# Interface edits in a minibinder modelled against a bacterial hydrogenase maturation protease

The target was a bacterial hydrogenase maturation protease.

Target sequence: MKSPAPNQPDPRVVILGVGNELNGDDRAGVAVAEFLQAQLNNPRFLVLNGGNAPENYVGKVIKFAPQVVLLIDAADLGEPPGAVRLVEWDETQGLSASTHSLPPSVMAKYLIAELGCQVLVLAIQAGSLELMQPLTPPVAQAVGEIVETLSQI

Starting minibinder sequence: MSQKEKTERTLRKLFFKILIILAMKFGGDNEYSEEQLEKFKAIFKAAGVPEEEIEEFERLFYEAFGR

Predicted structure:
């Protein structure tokens, strides 16, 4: 296990946005990450735009040594578009709206084994996955509310 | 309940879970943890968080500390 970075504040949280920027609402998690990277100025947080390959950022996550990793991803929750649910990483099977190169549960298991951290998933109900389209209005509103809330921590 | 209200409730629950996880890392004994709990409850009440959600936070806090 790698030592925590000595100049990082304790406690620490990683926010990792996931999604495909080309597939409509599937980019919701990426959108959250991008807005937070521009707004959140708190050394206890590391915000990462993981795109469709969040496993590429595992090294950065481990170096930061968080107690909590929050994944933000679009999902099929069976709810109206823009619904937001908080789920455990092991409850995400079958919920993701997009295909990742590595299942989120595999990355979560690895991070837990390396860090002893908690992994949480903030799932956003997708409305449309149409190629090259903007976020649908209800999903865009959910993204804005998430960004506003997390920026005030 | 509107979609906006449901989203706000979910995000408060996320915040509660994050706070509890961090409290577990830094608050080890029952007396210290209860002091933190009461501080958080007072902050949430002043911020207008509905009482039923503050009660949910309290239940999650005690579950995390094995009470």
């Amino acid at each position: 296990m790698k030592s925590p970075a000595p100049n990082q504040p304790d406690p620490r949280v990683v926010i990792l946005g996931v999604g495909n920027e080309l597939n409509g609402d599937d980019r919701a998690g990426v959108a959250v990450a991008e807005f937070l990277q521009a707004q959140l100025n708190n050394p206890r947080f590391l915000v990462l735009n993981g795109g469709n390959a969040p496993e590429n950022y595992v090294g950065k996550v481990i170096k930061f040594a968080p107690q909590v990793v929050l994944l933000i991803d679009a999902a099929d929750l069976g709810e109206p578009p823009g619904a937001v649910r908080l789920v455990e990483w092991d409850e995400t099977q079958g919920l993701s709206a997009s295909t990742h190169s590595l299942p989120p549960s595999v990355m979560a298991k690895y991070l837990i084994a390396e860090l002893g951290c908690q992994v949480l998933v903030l799932a956003i109900q997708a409305g449309s996955l149409e190629l090259m389209q903007p976020l649908t209005p209800p999903v865009a509103q959910a993204v804005g509310e998430i960004v506003e809330t997390l920026s005030q921590i | 309940m509107s979609q906006k209200e449901k989203t706000e409730r979910t995000l408060r629950k996320l915040f509660f879970k994050i706070l509890i996880i961090l409290a577990m890392k830094f608050g080890g004994d029952n007396e210290y943890s209860e002091e933190q709990l009461e501080k958080f409850k007072a902050i949430f009440k002043a911020a207008g968080v509905p009482e039923e959600e503050i009660e949910e936070f309290e239940r999650l806090f005690y579950e995390a500390f094995g009470r």

All structures and binding outcomes described here are computational predictions, and none was measured experimentally.

## Along the binder's first helix

Design 1 introduced Thr10Ala and Lys13Leu into the binder's first helix. The starting sequence, which served as the baseline, had no reliable binding pose, so neither original residue had known contacts. The design scored below it, and the edits were dropped. Its placement was also uncertain, leaving no structural explanation.

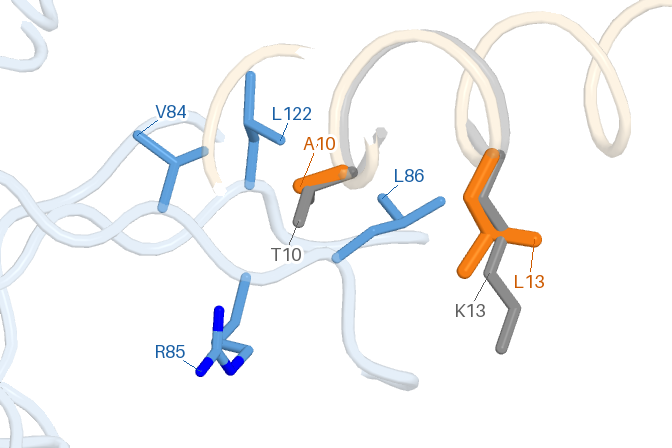
Thr10Ala and Lys13Leu near target Val84, Arg85 and Leu86, with old side chains gray, new ones orange and target residues blue. In every panel, a dashed line is a polar contact in that particular model; the description keeps to bonds found in a majority of the models.

Design 2 carried Lys25Leu and Phe26Tyr, farther along the same helix, where the original contacts were likewise unknown. Computed binding went up, and this became the baseline. A defined pose emerged, with binder Leu25 against target Gln67 and binder Tyr26 hydrogen-bonded to the backbone of target Pro9. The added hydroxyl and the loss of a flexible charged side chain may both have helped seat the helix.

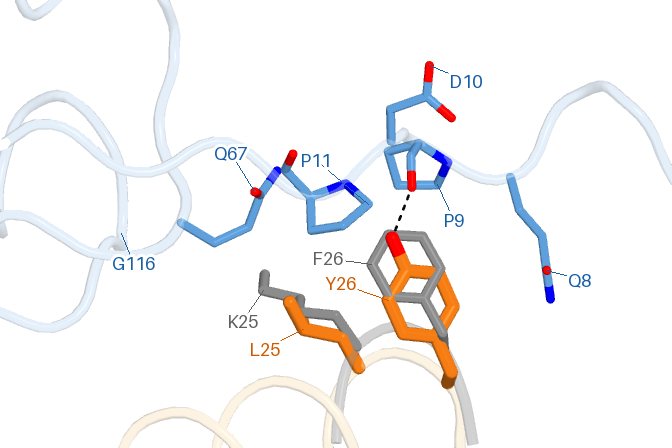
Lys25Leu and Phe26Tyr near target Pro9, Pro11 and Gln67.

## The target's central strands and adjoining helix

Design 3 combined Gln3Glu with Leu11Ala. Binder Gln3 had rested on target Ala83, and binder Leu11 on target Leu122, Ile146 and Thr149. The pair was predicted to destabilize the complex severely and was rejected. No dependable pose remained. Alanine probably left a gap where a target strand meets a helix, although the new negative charge could also have contributed.

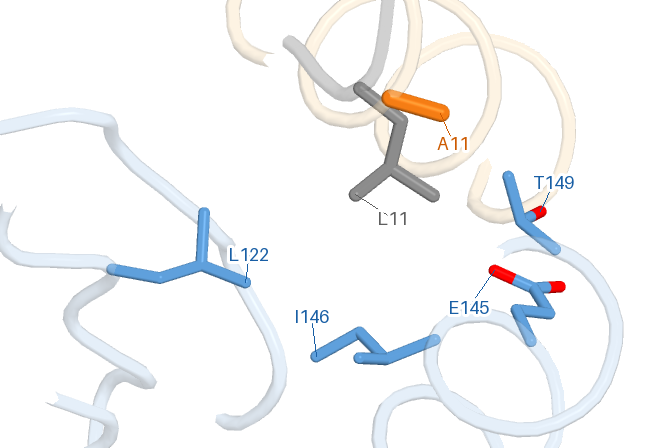
Leu11Ala, overlaid on the baseline pose, with target Leu122, Ile146 and Thr149.

Design 4 made the single edit Lys17Ala. The lysine had lain across target Leu86 and Leu120 and formed a salt bridge with target Glu88. The design scored far below the baseline, so lysine stayed. The binder could no longer be placed reliably, plausibly because alanine supplies neither a long carbon chain to cover the leucines nor a charge to pair with the glutamate.

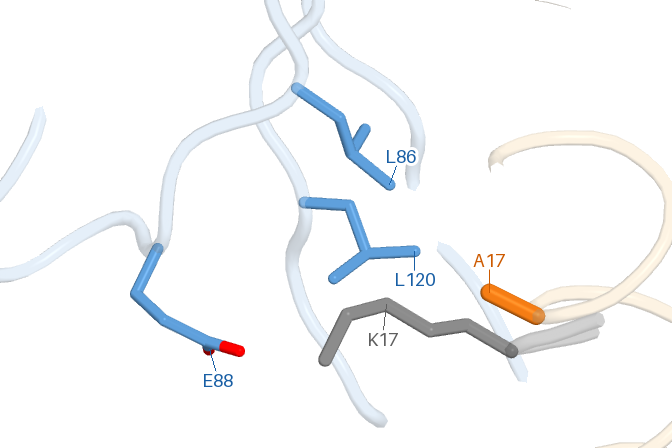
Lys17Ala with target Leu86, Glu88 and Leu120.

In design 5, Leu14Glu replaced a binder side chain nestled among target Leu70, Leu86 and Leu120. The edit was computed to be strongly unfavorable and was discarded. The pose became uncertain. Burying a carboxylate among leucines would strip it of water without offering a polar partner, which likely explains the penalty.

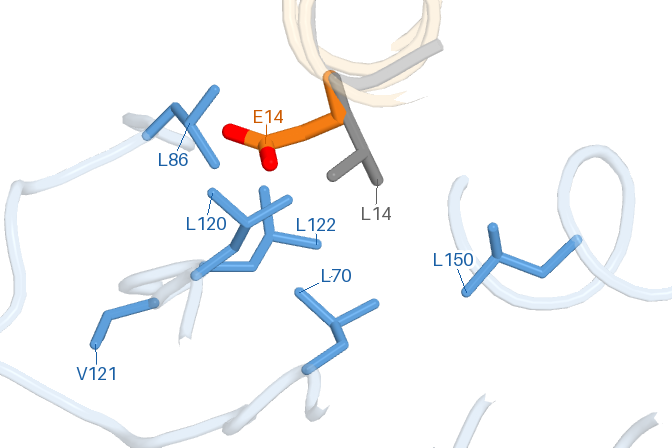
Leu14Glu, overlaid on the baseline pose, with target Leu70, Leu86 and Leu120.

Design 6 paired Lys13Tyr with Phe15Tyr. Binder Lys13 had only grazed target Leu86, whereas binder Phe15 had sat against target Thr149, Leu150 and Ile153. Computed binding went down, and the baseline was unchanged. No well-defined complex was obtained. A hydroxyl may be poorly accommodated in the largely nonpolar site around position 15, but the two tyrosines were not assessed separately.

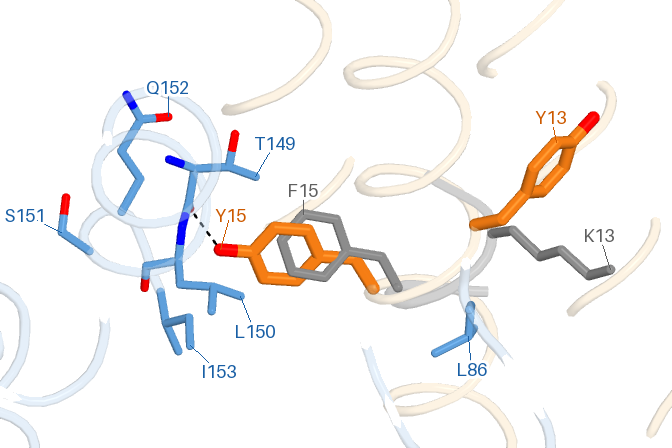
Lys13Tyr and Phe15Tyr with target Leu86, Thr149, Leu150 and Ile153.

Design 7 contained Thr10Tyr and Leu14Met. Binder Thr10 had hydrogen-bonded to the backbone of target Val84 and contacted the strand from Val84 to Leu86, while binder Leu14 had occupied the target's leucine cluster. These edits were expected to hurt binding substantially and were not kept. The pose was unresolved. Tyrosine was probably too long to reproduce threonine's close hydrogen bond, and flexible methionine may have fitted the cluster less well.

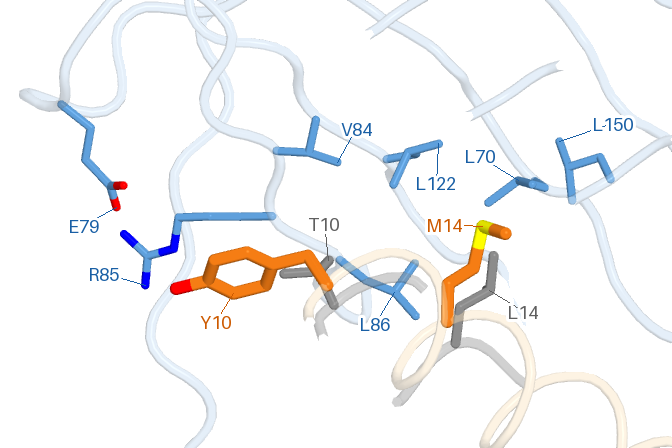
Thr10Tyr and Leu14Met with target Leu70, Val84, Arg85 and Leu86.

Design 8 combined Thr7Gly and Thr10Ile. Both binder threonines had touched target Val84, with Thr10 also bonding to its backbone. Computed binding fell sharply, so both threonines were retained. The model gave no trustworthy placement. Isoleucine is branched like threonine but lacks its hydroxyl, and glycine removes a side chain while tending to loosen helices, so either edit could have been responsible.

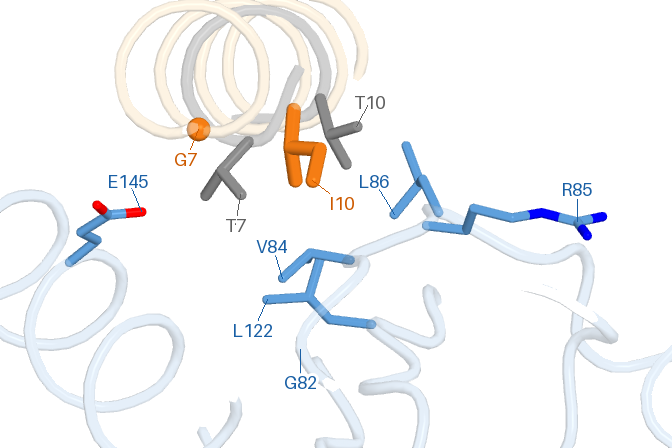
Thr7Gly and Thr10Ile, overlaid on the baseline pose, with target Val84, Arg85 and Leu86.

## The patch around target Pro11

Design 9 introduced Leu22Phe late in the first helix, where the leucine had contacted only target Pro11. The edit was predicted to stabilize the complex greatly and entered the baseline. Phenylalanine kept that contact and also reached target Met1, Val13, Gln67 and Val68. Binder Tyr26 gained contacts with target Pro4 and Pro11, although binder Lys17 lost its salt bridge. The broad nonpolar ring apparently covered a patch that leucine had left partly open.

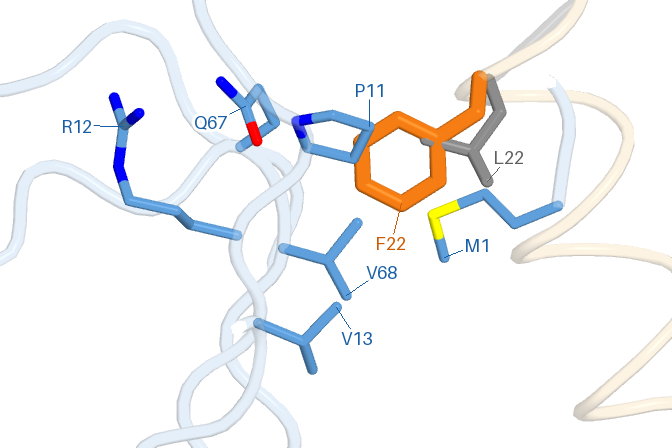
Leu22Phe with target Met1, Pro11, Val13, Gln67 and Val68.

Design 10 carried Ile21Trp and Phe22Met. Binder Ile21 had leaned on target Val68 and Gln118, next to the patch covered by Phe22. The design scored well below the baseline and was set aside. It had no reliable pose. Tryptophan may have crowded its site, while methionine lacked the flat face of the ring it replaced.

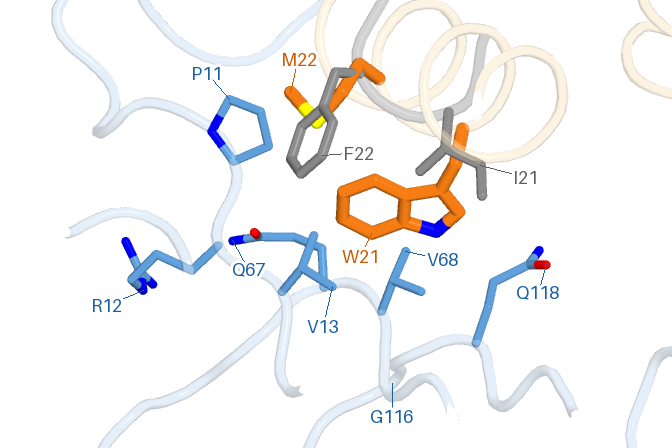
Ile21Trp and Phe22Met with target Pro11, Val13, Val68 and Gln118.

Design 11 made Phe22His alone, replacing the ring that spanned target Met1, Pro11, Val13, Gln67 and Val68. This was computed to be highly unfavorable, and phenylalanine remained. Histidine touched only target Pro11. Binder Tyr26 lost contact with that proline and binder Leu14 with target Leu120, although the Lys17 salt bridge returned. Aromaticity alone seemed insufficient, as the smaller, more polar ring covered little of the patch.

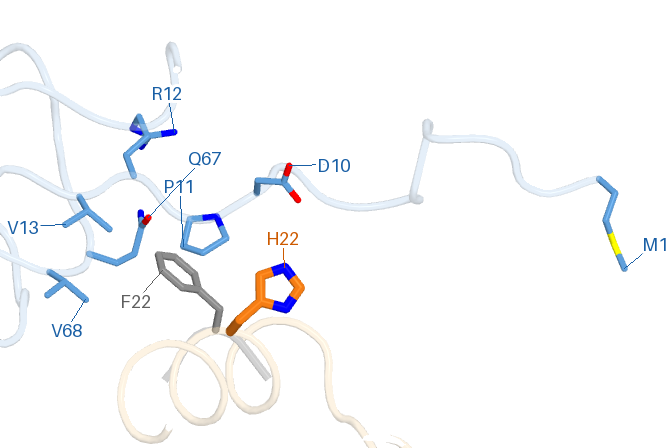
Phe22His with target Pro11, Val13, Gln67 and Val68.

## The region of target Val84 and Glu145

In design 12, Thr10Arg replaced the binder residue that lay along target Val84, Arg85 and Leu86 and bonded to the Val84 backbone. Computed binding dropped steeply, and the edit was rejected. The pose again became indeterminate. Arginine would bring bulk and positive charge beside target Arg85. Together with the other replacements here, this suggested that the site suited a short side chain bearing a hydroxyl.

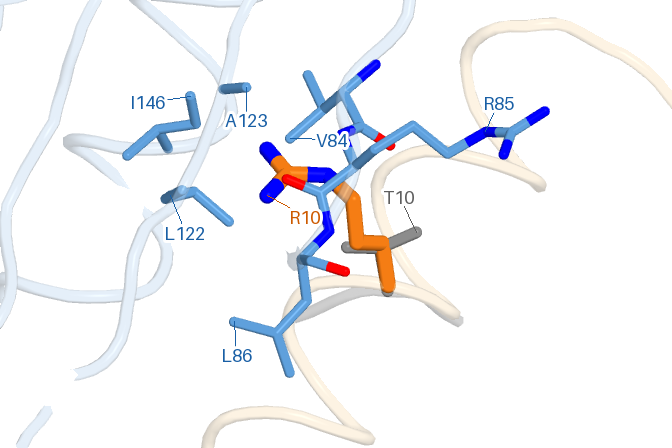
Thr10Arg, overlaid on the baseline pose, with target Val84, Arg85 and Leu86.

Design 13 paired Leu11Phe with Lys17His. Binder Leu11 had contacted target Leu122, Ile146 and Thr149, and binder Lys17 had covered target Leu86 and Leu120. The pair was expected to hurt binding considerably and was not adopted. The binder shifted, with Phe11 missing target Leu122, and His17 hydrogen-bonding to target Gln118 but leaving Leu86. Binder Lys4, Thr7 and Leu14 lost contacts, and binder Lys6 approached the like-charged target Arg85. The new rings may have kept the helix from seating as before.

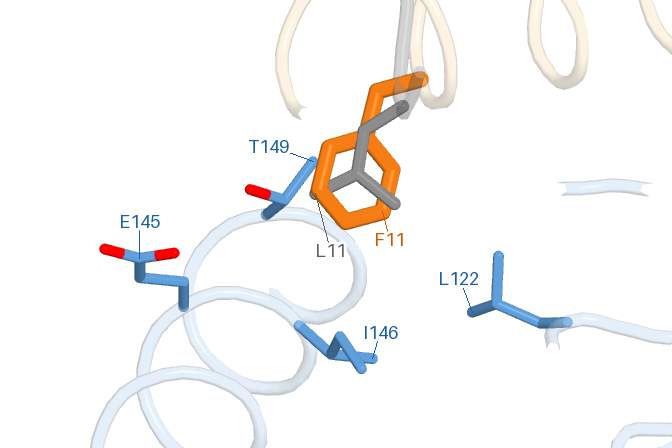
Leu11Phe with target Leu122, Ile146 and Thr149.

Design 14 introduced Gln3Arg and Glu8Leu. Binder Gln3 had touched target Ala83, while binder Glu8 had no consistent partner. The design scored above the baseline and replaced it. Arg3 contacted target Gly82, hydrogen-bonded to target Gln141 and formed a salt bridge with target Glu145, whereas Leu8 merely brushed target Thr149. Binder Lys17 also regained its salt bridge to target Glu88. Better charge complementarity was a plausible cause, though neither edit was tested alone.

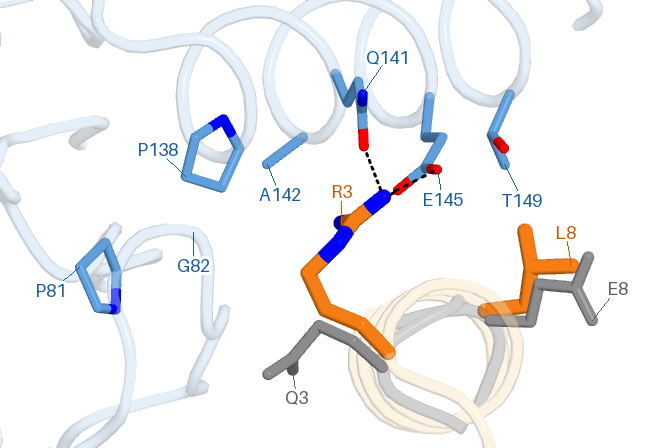
Gln3Arg and Glu8Leu with target Gly82, Gln141, Glu145 and Thr149.

## The nonpolar face and its margins

Design 15 combined Lys13Tyr and Phe22Leu. Binder Lys13 had rested on target Leu86, and binder Phe22 on the patch around target Pro11. The edits were predicted to destabilize the complex, so the baseline stood. Tyr13 still contacted target Leu86, but Leu22 reached only Pro11. Binder Tyr26 lost target Pro4, while binder Tyr32 gained target Pro11 and a hydrogen bond to target Arg44. Reduced coverage at position 22 probably outweighed these gains, consistent with design 9.

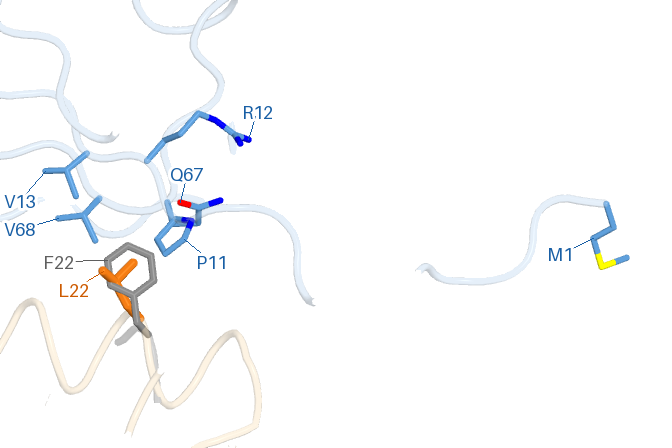
Phe22Leu with target Pro11, Val13, Gln67 and Val68.

Design 16 replaced two binder aromatics through Phe22Val and Tyr26Gln. Phe22 had covered the Pro11 patch, and Tyr26 had contacted target Pro4, Gln8 and Pro11 while hydrogen-bonding to target Gln67 and the Pro9 backbone. Computed binding went down, and neither edit was kept. Val22 touched only target Pro11, and Gln26 found no lasting partner. The target's proline-rich loop appeared to favor broad rings over smaller side chains.

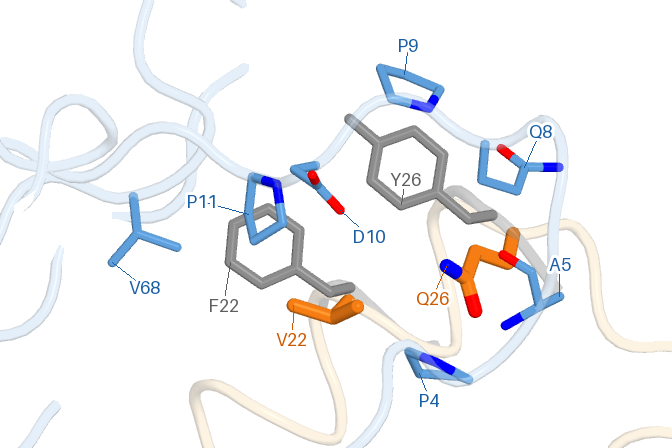
Phe22Val and Tyr26Gln with target Pro4, Gln8, Pro9 and Pro11.

Design 17 exchanged isomers through Leu14Ile and Ile21Leu. Binder Leu14 had contacted target Leu70, Leu86 and Leu120, and binder Ile21 had contacted target Val68 and Gln118. The design scored far below the baseline and was discarded. Ile14 traded target Leu120 for Leu122, and Leu21 touched only target Gln67. Binder Phe22 lost target Val68, and the Lys17 salt bridge broke. Because size and hydrophobicity were preserved, side-chain branching probably mattered at one or both positions.

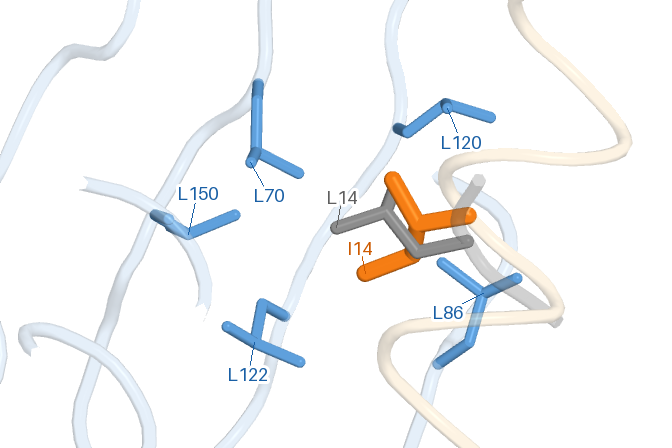
Leu14Ile with target Leu70, Leu86, Leu120 and Leu122.

Design 18 paired Lys13Leu with Phe40Tyr. Binder Lys13 had lain against target Leu86, while Phe40, in the binder's second helix, had made no persistent target contact. The combination was computed to be strongly favorable and became the baseline. Leu13 kept the contact with target Leu86, and Tyr40 reached target Ile153. Binder Leu25 gained target Pro9 and Pro11, and binder Tyr32 gained Pro11. Meanwhile, binder Phe22 lost target Gln67 and Val68, and binder Tyr26 lost its hydrogen bond to Gln67.

A better nonpolar match to target Leu86 and added support from the second helix may both have contributed. Lys13Leu had also appeared in design 1, but alongside Thr10Ala and without a defined pose, so its individual effect remained unknown.

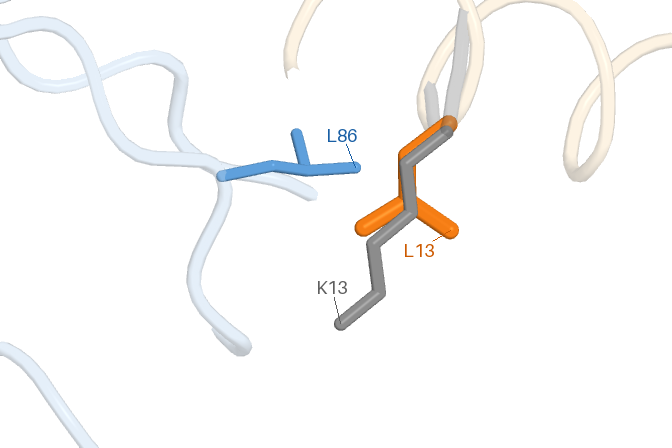
Lys13Leu with target Leu86.

## What the predictions favor

Design 18 was the best overall, scoring far above the starting sequence with a confidently predicted interface. It carried Gln3Arg, Glu8Leu, Lys13Leu, Leu22Phe, Lys25Leu, Phe26Tyr and Phe40Tyr.

Final minibinder sequence: MSRKEKTLRTLRLLFFKILIIFAMLYGGDNEYSEEQLEKYKAIFKAAGVPEEEIEEFERLFYEAFGR

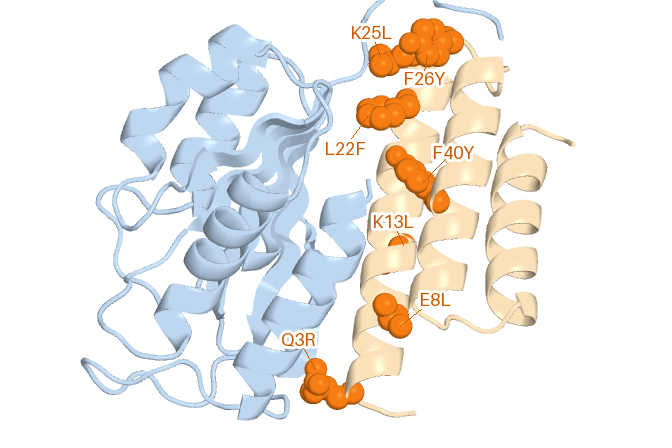
The whole final complex, with the target pale blue, the binder pale orange and side chains that differ from the start as orange spheres.

The predictions favored a closely fitted nonpolar face on the binder's first helix. Binder Leu11, Leu14, Phe15 and Ile21 covered the target's strands and adjoining helix, notably Val68, Leu70, Leu86, Leu122, Ile146 and Leu150. Single edits gave the clearest support for a small hydrogen-bonding threonine at binder position 10, an uncharged leucine at 14, a long, positively charged lysine at 17 and a large nonpolar ring at 22.

Paired edits added less direct support for binder Arg3 near target Glu145, Leu13 on target Leu86, Leu25 and Tyr26 against the target's proline-rich loop, and Tyr40 beside target Ile153. The changes to avoid were charge in the target's leucine cluster, replacement of binder Thr10, truncation of binder Lys17 and smaller or more polar residues at binder position 22. Even exchanging leucine and isoleucine at binder positions 14 and 21 together was predicted to be costly.